Mutating a nanobody against a Corynebacterium MmcQ-like protein

The target was an MmcQ-like protein from Corynebacterium, with the sequence MSTPLFDTARARCHDLPGAEKTFPFDGHNADIEVWKVRGKMFAMLTRGVVTLKADPHEAEMLRATHDWIQPGWHMNKRHWISVGDGVFAEGAQYLHDLVTDSYLLVAAGLPRRRRPVDPATFGRDEGG

The starting nanobody, numbered sequentially along its chain, was EVQLVESGGGLVQAGGSLRLSCVASGIAVRDTILAWYRQPPGNERDWVATIIGDHITYADSVKGRFTVSRDNAKNTLYLQMNSLEPEDTATYYCWDLFTEIWGQGTLVTVSS

Backbone model:
Amino acid sequence: MSTPLFDTARARCHDLPGAEKTFPFDGHNADIEVWKVRGKMFAMLTRGVVTLKADPHEAEMLRATHDWIQPGWHMNKRHWISVGDGVFAEGAQYLHDLVTDSYLLVAAGLPRRRRPVDPATFGRDEGG
Amino acid sequence: EVQLVESGGGLVQAGGSLRLSCVASGIAVRDTILAWYRQPPGNERDWVATIIGDHITYADSVKGRFTVSRDNAKNTLYLQMNSLEPEDTATYYCWDLFTEIWGQGTLVTVSS
Repeated sequence: MSTPLFDTARARCHDLPGAEKTFPFDGHNADIEVWKVRGKMFAMLTRGVVTLKADPHEAEMLRATHDWIQPGWHMNKRHWISVGDGVFAEGAQYLHDLVTDSYLLVAAGLPRRRRPVDPATFGRDEGG
Repeated sequence: EVQLVESGGGLVQAGGSLRLSCVASGIAVRDTILAWYRQPPGNERDWVATIIGDHITYADSVKGRFTVSRDNAKNTLYLQMNSLEPEDTATYYCWDLFTEIWGQGTLVTVSS
């Protein structure tokens, strides 16, 4: 399903180096869209939410601050959040940054030689 | 350390019923996305059903005959298979989306 929430998240995922879109279950649940970097999930788009990895402290603060952020559907609930379309009250850039943060957290968990970017410097801007 | 262990397979006559279990450890079945797959002899692994929260989706070939359920207290996913046909003969696997771990499988043989 194309929604502003999914279109925004998907566009950012598409632009991240080494990000790959997958549809699990041999494509038989096409409404479940998973984005991976080097085989590790960093975003899942389904059921009207975007599920993303977050630092556990930041995840707790985000949930406390925004009613449109809920614990993610994952065993490690402290590291995953589910973001609803209420995020647009903060603007599309806020969602863009949450997607990027998730990608960088997952990339930082990869062996250094497998990382598509340096998580410490990625997105650095000289201009400005 | 995530593990999925399937059981309950066996030999059953066509038209019969069988219930498979998938016991999880290292993950909570209520907090993940799980699927049943099957691999008929000499063939590729086929998707059977997916459970997401309380939402369950089935392959067309099993819809109306198979029912997925779970028991959160036992951390177990179930596949109730009714009106079995010889074409249902396969090794049945459960699979977790987040860890991508497969169980070892349980063999179901449906005789005519």

All structures and outcomes here were computed by a prediction model, not measured, and real binding may differ.

The first variant combined D to E at position 31 in CDR1 with F to S at position 98 in CDR3, for a predicted gain. D31 had formed a backbone hydrogen bond with target H74, whereas E31 only grazed H74 and M75. F98 had packed against target M41, M44 and W73, while the smaller S98 rested on M75. The binder's I33 now reached target H74, and its L97 reached target M41. Removing the ring may have let these neighbors settle closer, but neither mutation could be credited alone. This variant became the incumbent, the design against which further mutations were judged.

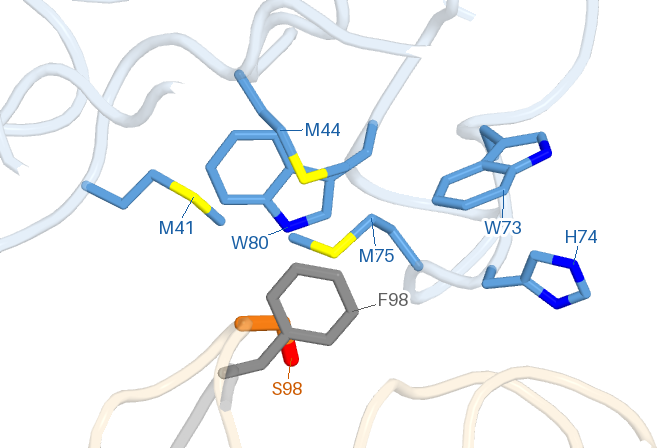
F to S at position 98 near target M41, M44, W73 and M75, with the old side chain gray, the new one orange and target residues blue. In every panel, a dashed line is a polar contact in that particular model; the text follows the consensus of the predictions, so the two can differ.

Changing T to I at position 50 in CDR2 left predicted binding about the same. Isoleucine packed against target F25 as threonine had, while the binder's L97 lost touch with target M41. A more hydrophobic side chain offered no evident advantage, and T50 stayed.

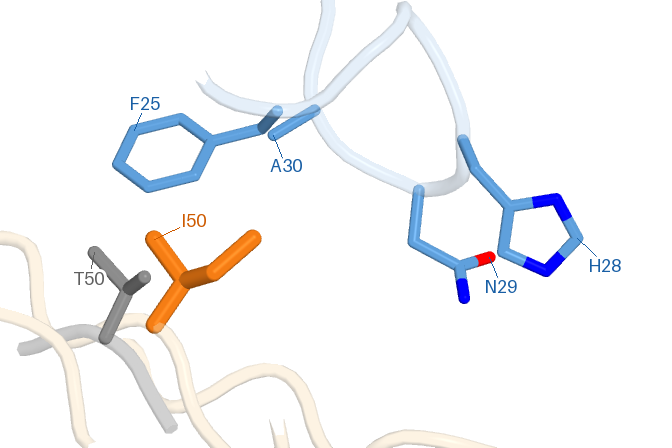
T to I at position 50 near target F25, H28 and N29.

Pairing I to T at position 52 in CDR2 with E to I at position 100 in CDR3 brought a large predicted loss. I52 had packed against target W73 and H74, and E100 had formed a salt bridge with target K36 and lain against K40. The variant gave up both nonpolar surface and a complementary charge, and could not be placed reliably on the target. Either change might have been responsible.

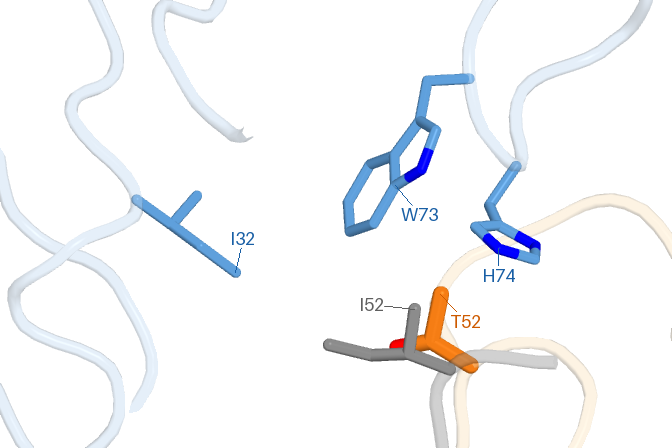
I to T at position 52, overlaid on the earlier pose, near target I32, W73 and H74.

A single mutation, I to N at position 52, was inferior by the score. No dependable binding arrangement emerged. Asparagine is close to isoleucine in size but polar, which suggested that the rings of target W73 and H74 were better served by a hydrophobic partner.

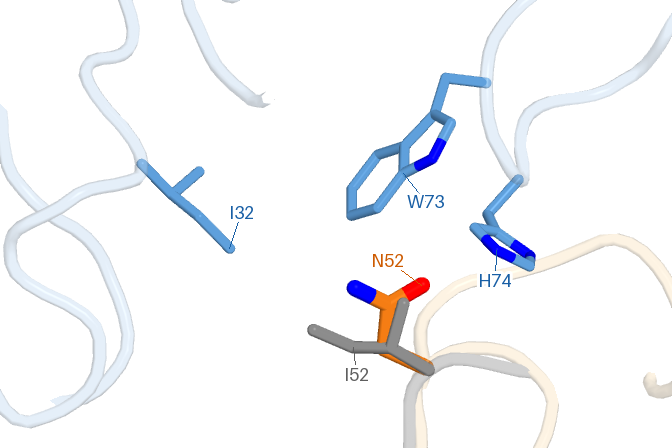
I to N at position 52, overlaid on the earlier pose, near target I32, W73 and H74.

Mutating E to R at position 31 was expected to reduce affinity sharply. E31 had only brushed target H74 and M75, so lost contacts hardly explained why the complex became uncertain. A positive charge near target K77 may have been unfavorable.

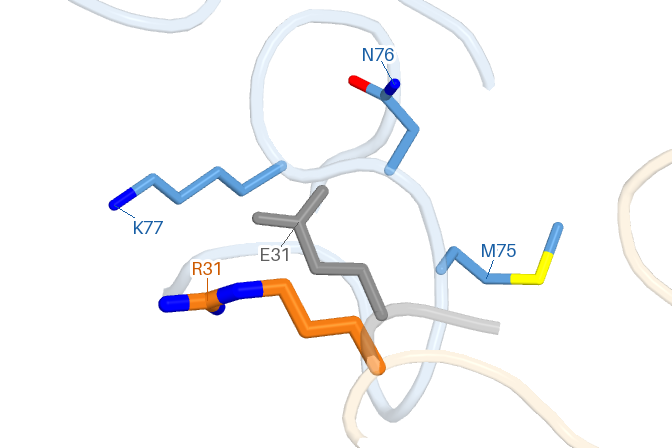
E to R at position 31 near target M75, N76 and K77.

Predicted binding also fell steeply with A to I at position 35, at the end of CDR1. The methyl group of A35 had sat against the ring of target F25. With isoleucine the model found no convincing fit, perhaps because the branched side chain occupied space that the ring needed.

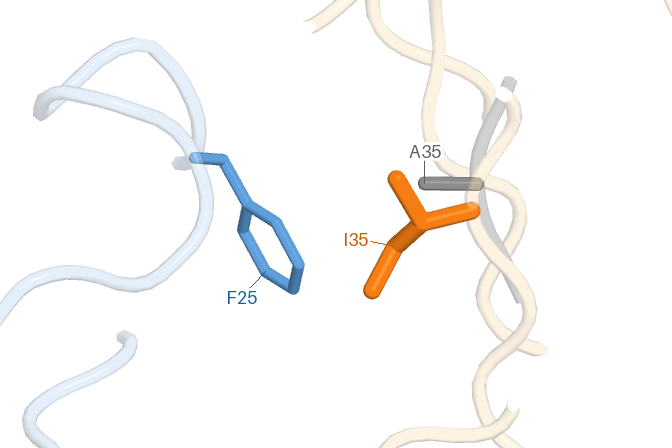
A to I at position 35 beside target F25.

The variant with G to M at position 53 in CDR2 showed a predicted loss. G53 had made only glancing contact with target H74, and the methionine variant had no well-defined position on the target. Glycine may have been useful because it takes little room and allows backbone turns that other residues resist.

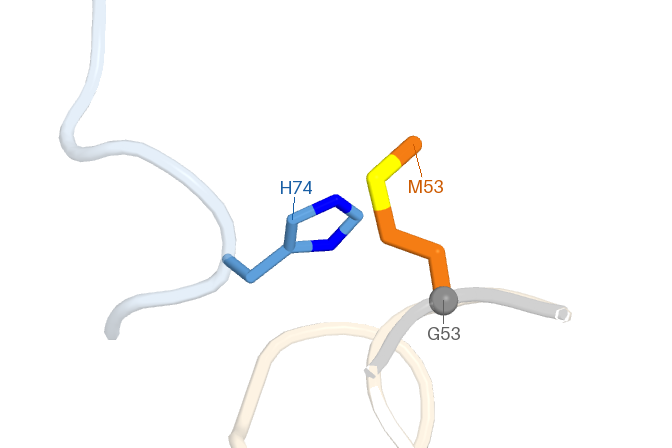
G to M at position 53, overlaid on the earlier pose, near target H74.

Replacing I with M at position 33 in CDR1 was expected to enhance affinity. Methionine kept the packing against target F25, M44, W73 and H74 and added a hydrogen bond between its own backbone and that of H74. The binder's L97 also gained contact with target F25. A flexible, unbranched chain probably followed this hydrophobic surface more easily, letting the backbones meet. The incumbent now carried E31, M33 and S98.

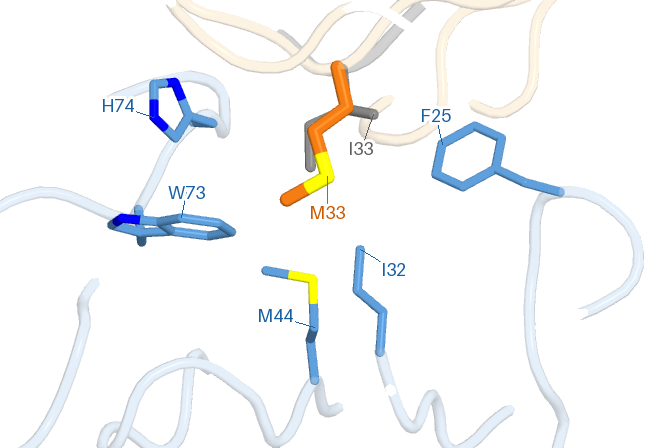
I to M at position 33 among target F25, M44, W73 and H74.

Two CDR3 mutations, L to W at position 97 and E to V at position 100, made a variant far inferior by the score. L97 had fitted against target P24, F25 and M41, and E100 had paired with target K36. No reliable complex remained. Crowding by tryptophan and loss of the salt bridge were both plausible causes, and could not be separated.

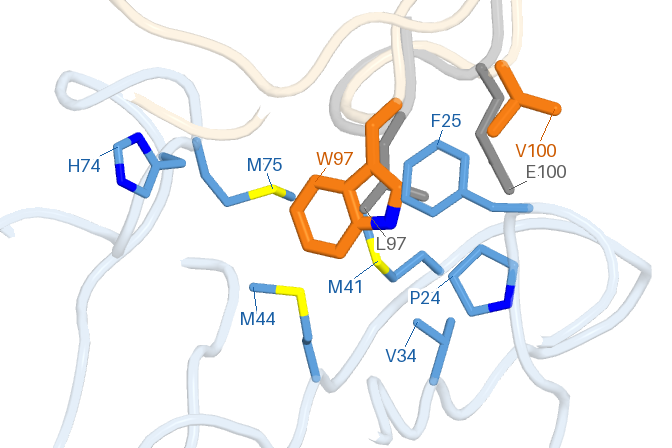
L to W at position 97 and E to V at position 100, overlaid on the earlier pose, near target P24, F25 and M41.

In CDR2, T to V at position 50 together with G to L at position 53 greatly reduced predicted binding. T50 had rested on target F25 and G53 had skirted target H74, but the variant's placement was uncertain. Valine resembles threonine in shape, so leucine was the larger structural change, although this pair alone could not assign the cause.

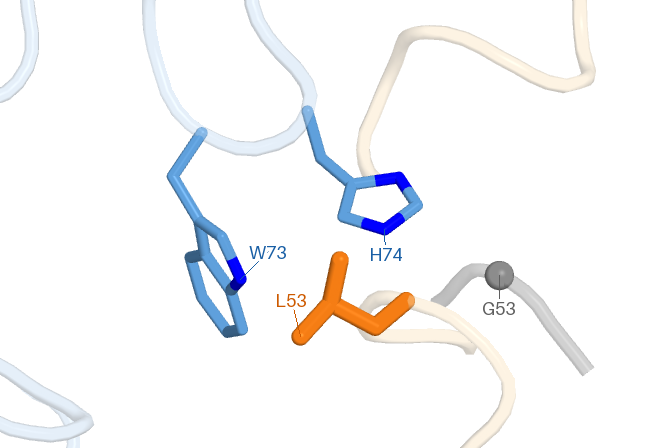
G to L at position 53 near target W73 and H74.

On its own, G to L at position 53 gave a predicted loss, though a smaller one than the pair. Leucine packed against target H74, and the backbone of the binder's E31 gained a hydrogen bond to that residue. However, the binder's M33 lost its packing on target F25 and H74, and I52 lost target W73. The new contact apparently came at the expense of more useful ones. As with methionine here, added bulk seemed unwelcome, and G53 was retained.

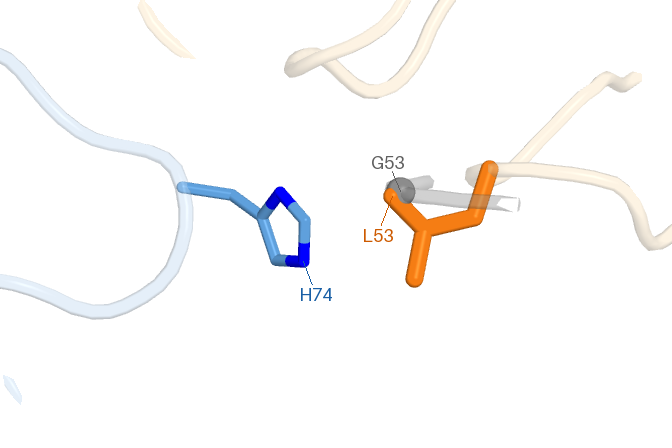
G to L at position 53 beside target H74.

A large predicted loss followed T to L at position 50 combined with W to Y at position 95 in CDR3. Both original residues had touched target F25, and the model could not dock the variant with confidence. Altering two sides of the space around that ring may have spoiled its fit, but the share of each mutation was unknown.

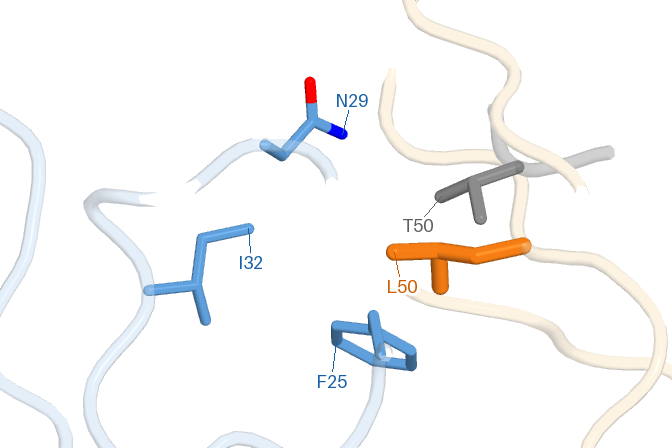
T to L at position 50 near target F25, N29 and I32.

With only T to V at position 50, predicted binding was essentially unchanged. Valine still packed against target F25. In the binder, Y37 gained a hydrogen bond to the backbone of target P24, and W47 and T57 reached target N29, while M33 lost target F25 and W47 lost target H28. These shifts seemed to cancel, and the incumbent stood. Threonine, valine and isoleucine, all branched at the beta carbon, thus served similarly here, although valine had appeared to deepen the loss when paired with L53.

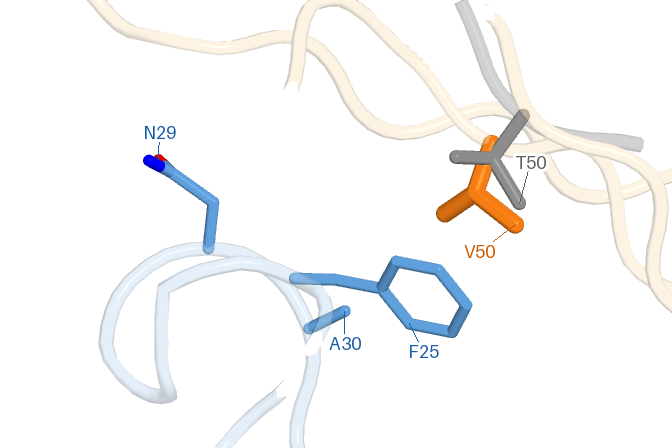
T to V at position 50 near target F25, N29 and A30.

The CDR1 variant with M to Q at position 33 and A to Y at position 35 was expected to reduce affinity severely. M33 had spanned target F25, M44, W73 and H74, with A35 also against F25. The variant lacked a credible binding mode. It put a polar amide on a largely hydrophobic patch and a large ring in place of a methyl group, and either could have been disruptive.

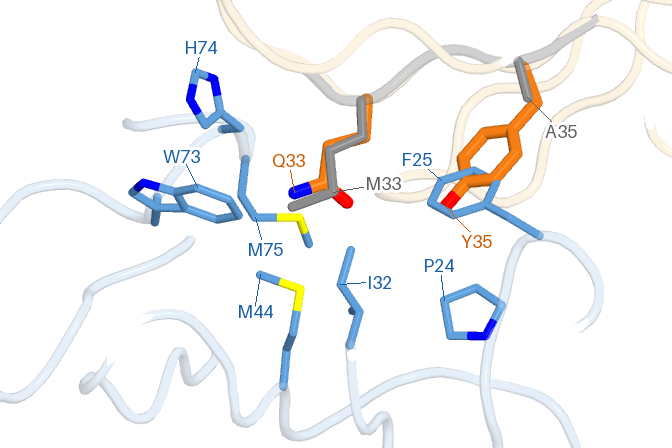
M to Q at position 33 and A to Y at position 35, overlaid on the earlier pose, near target F25, M44, W73 and H74.

Exchanging S for L at position 98 proved inferior by the score. Leucine lay against target M75 as serine had. The binder's E31 gained a hydrogen bond to target N76 and its Y37 touched target D26, but packing was lost between M33 and target H74, W47 and target D26, and L97 and target M41. The larger side chain may have nudged the nanobody out of its closer fit.

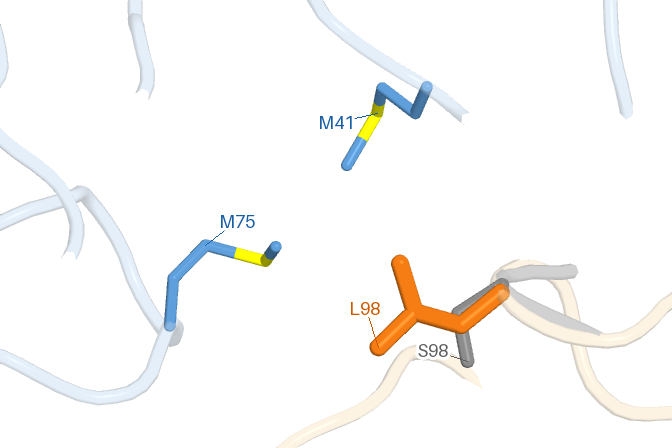
S to L at position 98 near target M41 and M75, with the old binder overlaid on the new pose.

The mutation A to F at position 35 caused a large predicted loss. Where alanine had met target F25, a second aromatic ring might have stacked, but no trustworthy complex formed in the model. Together with the isoleucine result, this suggested that there was little spare room.

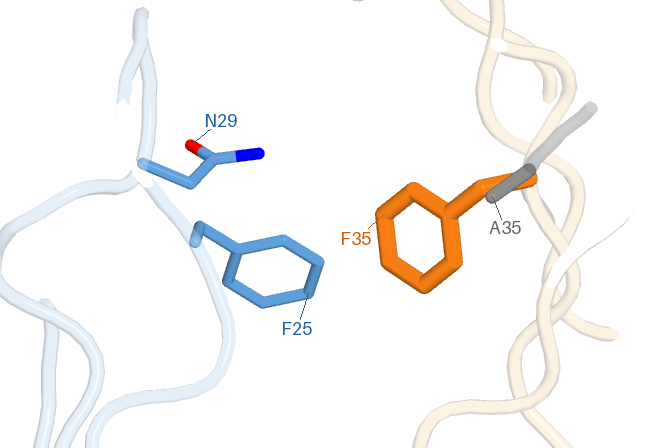
A to F at position 35 near target F25 and N29.

Predicted binding was strongly reduced by A to S at position 35 with S to K at position 98. The original residues had contacted target F25 and M75, respectively, and the variant could not be positioned with confidence. Serine is small, so crowding at position 35 was an unlikely explanation. Its hydroxyl may have suited F25 poorly, or the long, positive lysine may have been unfavorable near target K77.

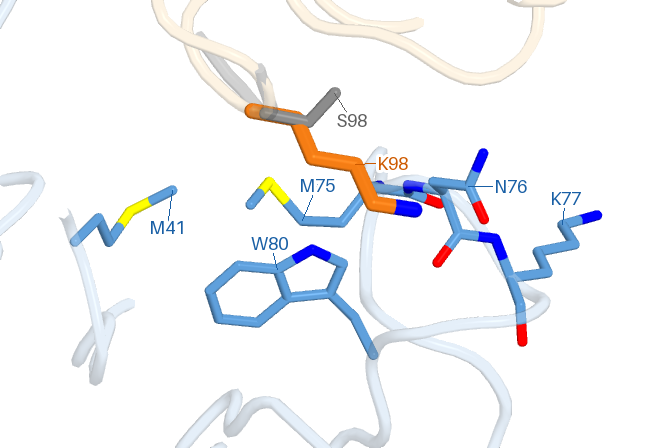
S to K at position 98, overlaid on the earlier pose, near target M75, N76 and K77.

The variant carrying T to D at position 99 in CDR3 was superior by the score. T99 had made no consistent contact, whereas D99 packed against target N76 and hydrogen bonded to it. The binder's S98 gained a hydrogen bond to the N76 backbone, and E100 gained contact with target M41 while losing its salt bridge to K36. A short carboxylate is a good acceptor for an asparagine amide, and probably helped anchor this part of the loop. D99 joined the incumbent.

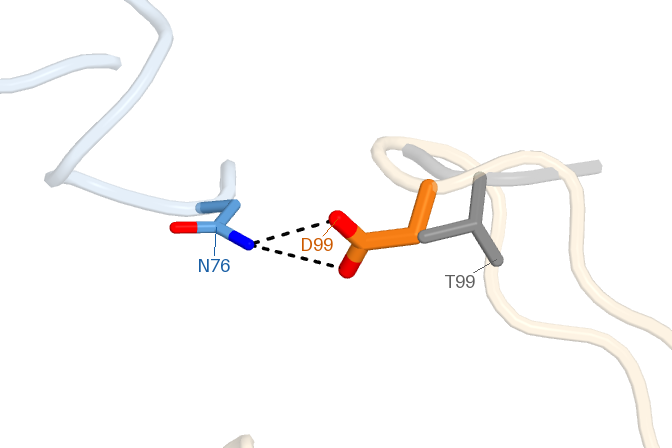
T to D at position 99 beside target N76.

Restoring the starting residue with S to F at position 98 produced a large predicted loss. In the incumbent, S98 packed on target M75, hydrogen bonded to the backbone of target N76, and used its own backbone to bond with target W80. With phenylalanine the arrangement became uncertain. The starting design had accommodated this ring, but the mutated interface apparently favored a small polar residue, consistent with the leucine result.

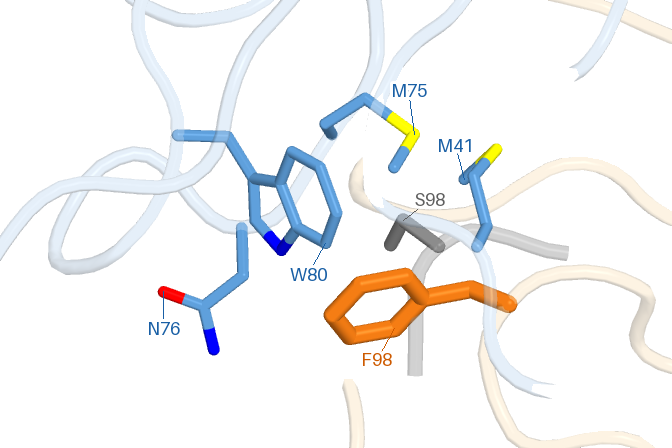
S to F at position 98 near target M41, M75, N76 and W80.

The best design overall therefore carried E31, M33, S98 and D99. It was far superior to the start by the score, although its predicted interface was only moderately certain. Its sequence was EVQLVESGGGLVQAGGSLRLSCVASGIAVRETMLAWYRQPPGNERDWVATIIGDHITYADSVKGRFTVSRDNAKNTLYLQMNSLEPEDTATYYCWDLSDEIWGQGTLVTVSS

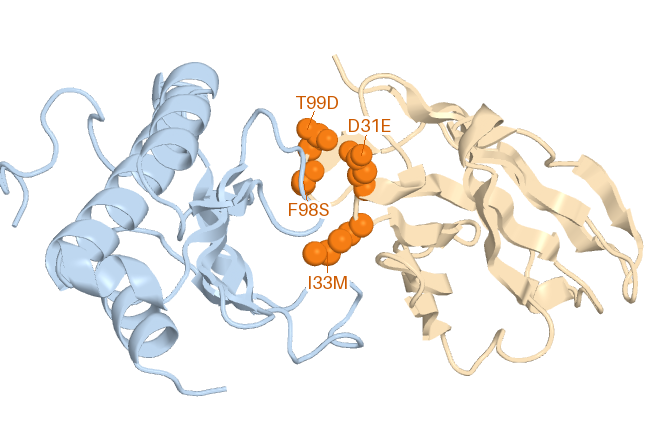
The final complex, with the target pale blue, the binder pale orange and side chains that differ from the start as orange spheres.

The predictions favored a close, mostly hydrophobic fit around target F25, supplied by the binder's M33, A35, W47, T50 and L97. Position 35 did best as alanine, while position 50 accepted threonine, valine or isoleucine. Target W73 and H74 were well matched by a flexible methionine at binder position 33, with its backbone bond to H74, and a hydrophobic isoleucine at 52. In CDR3, the favored residues were a small polar serine at 98 and aspartate at 99, both hydrogen bonding to target N76. The binder's E100 ended up in a salt bridge with target K40 and a hydrogen bond to the backbone of target M41, though its charge was never tested alone. The changes to avoid, on these predictions, were added bulk at binder positions 35, 53 and 98, a polar residue at 52, and arginine at 31.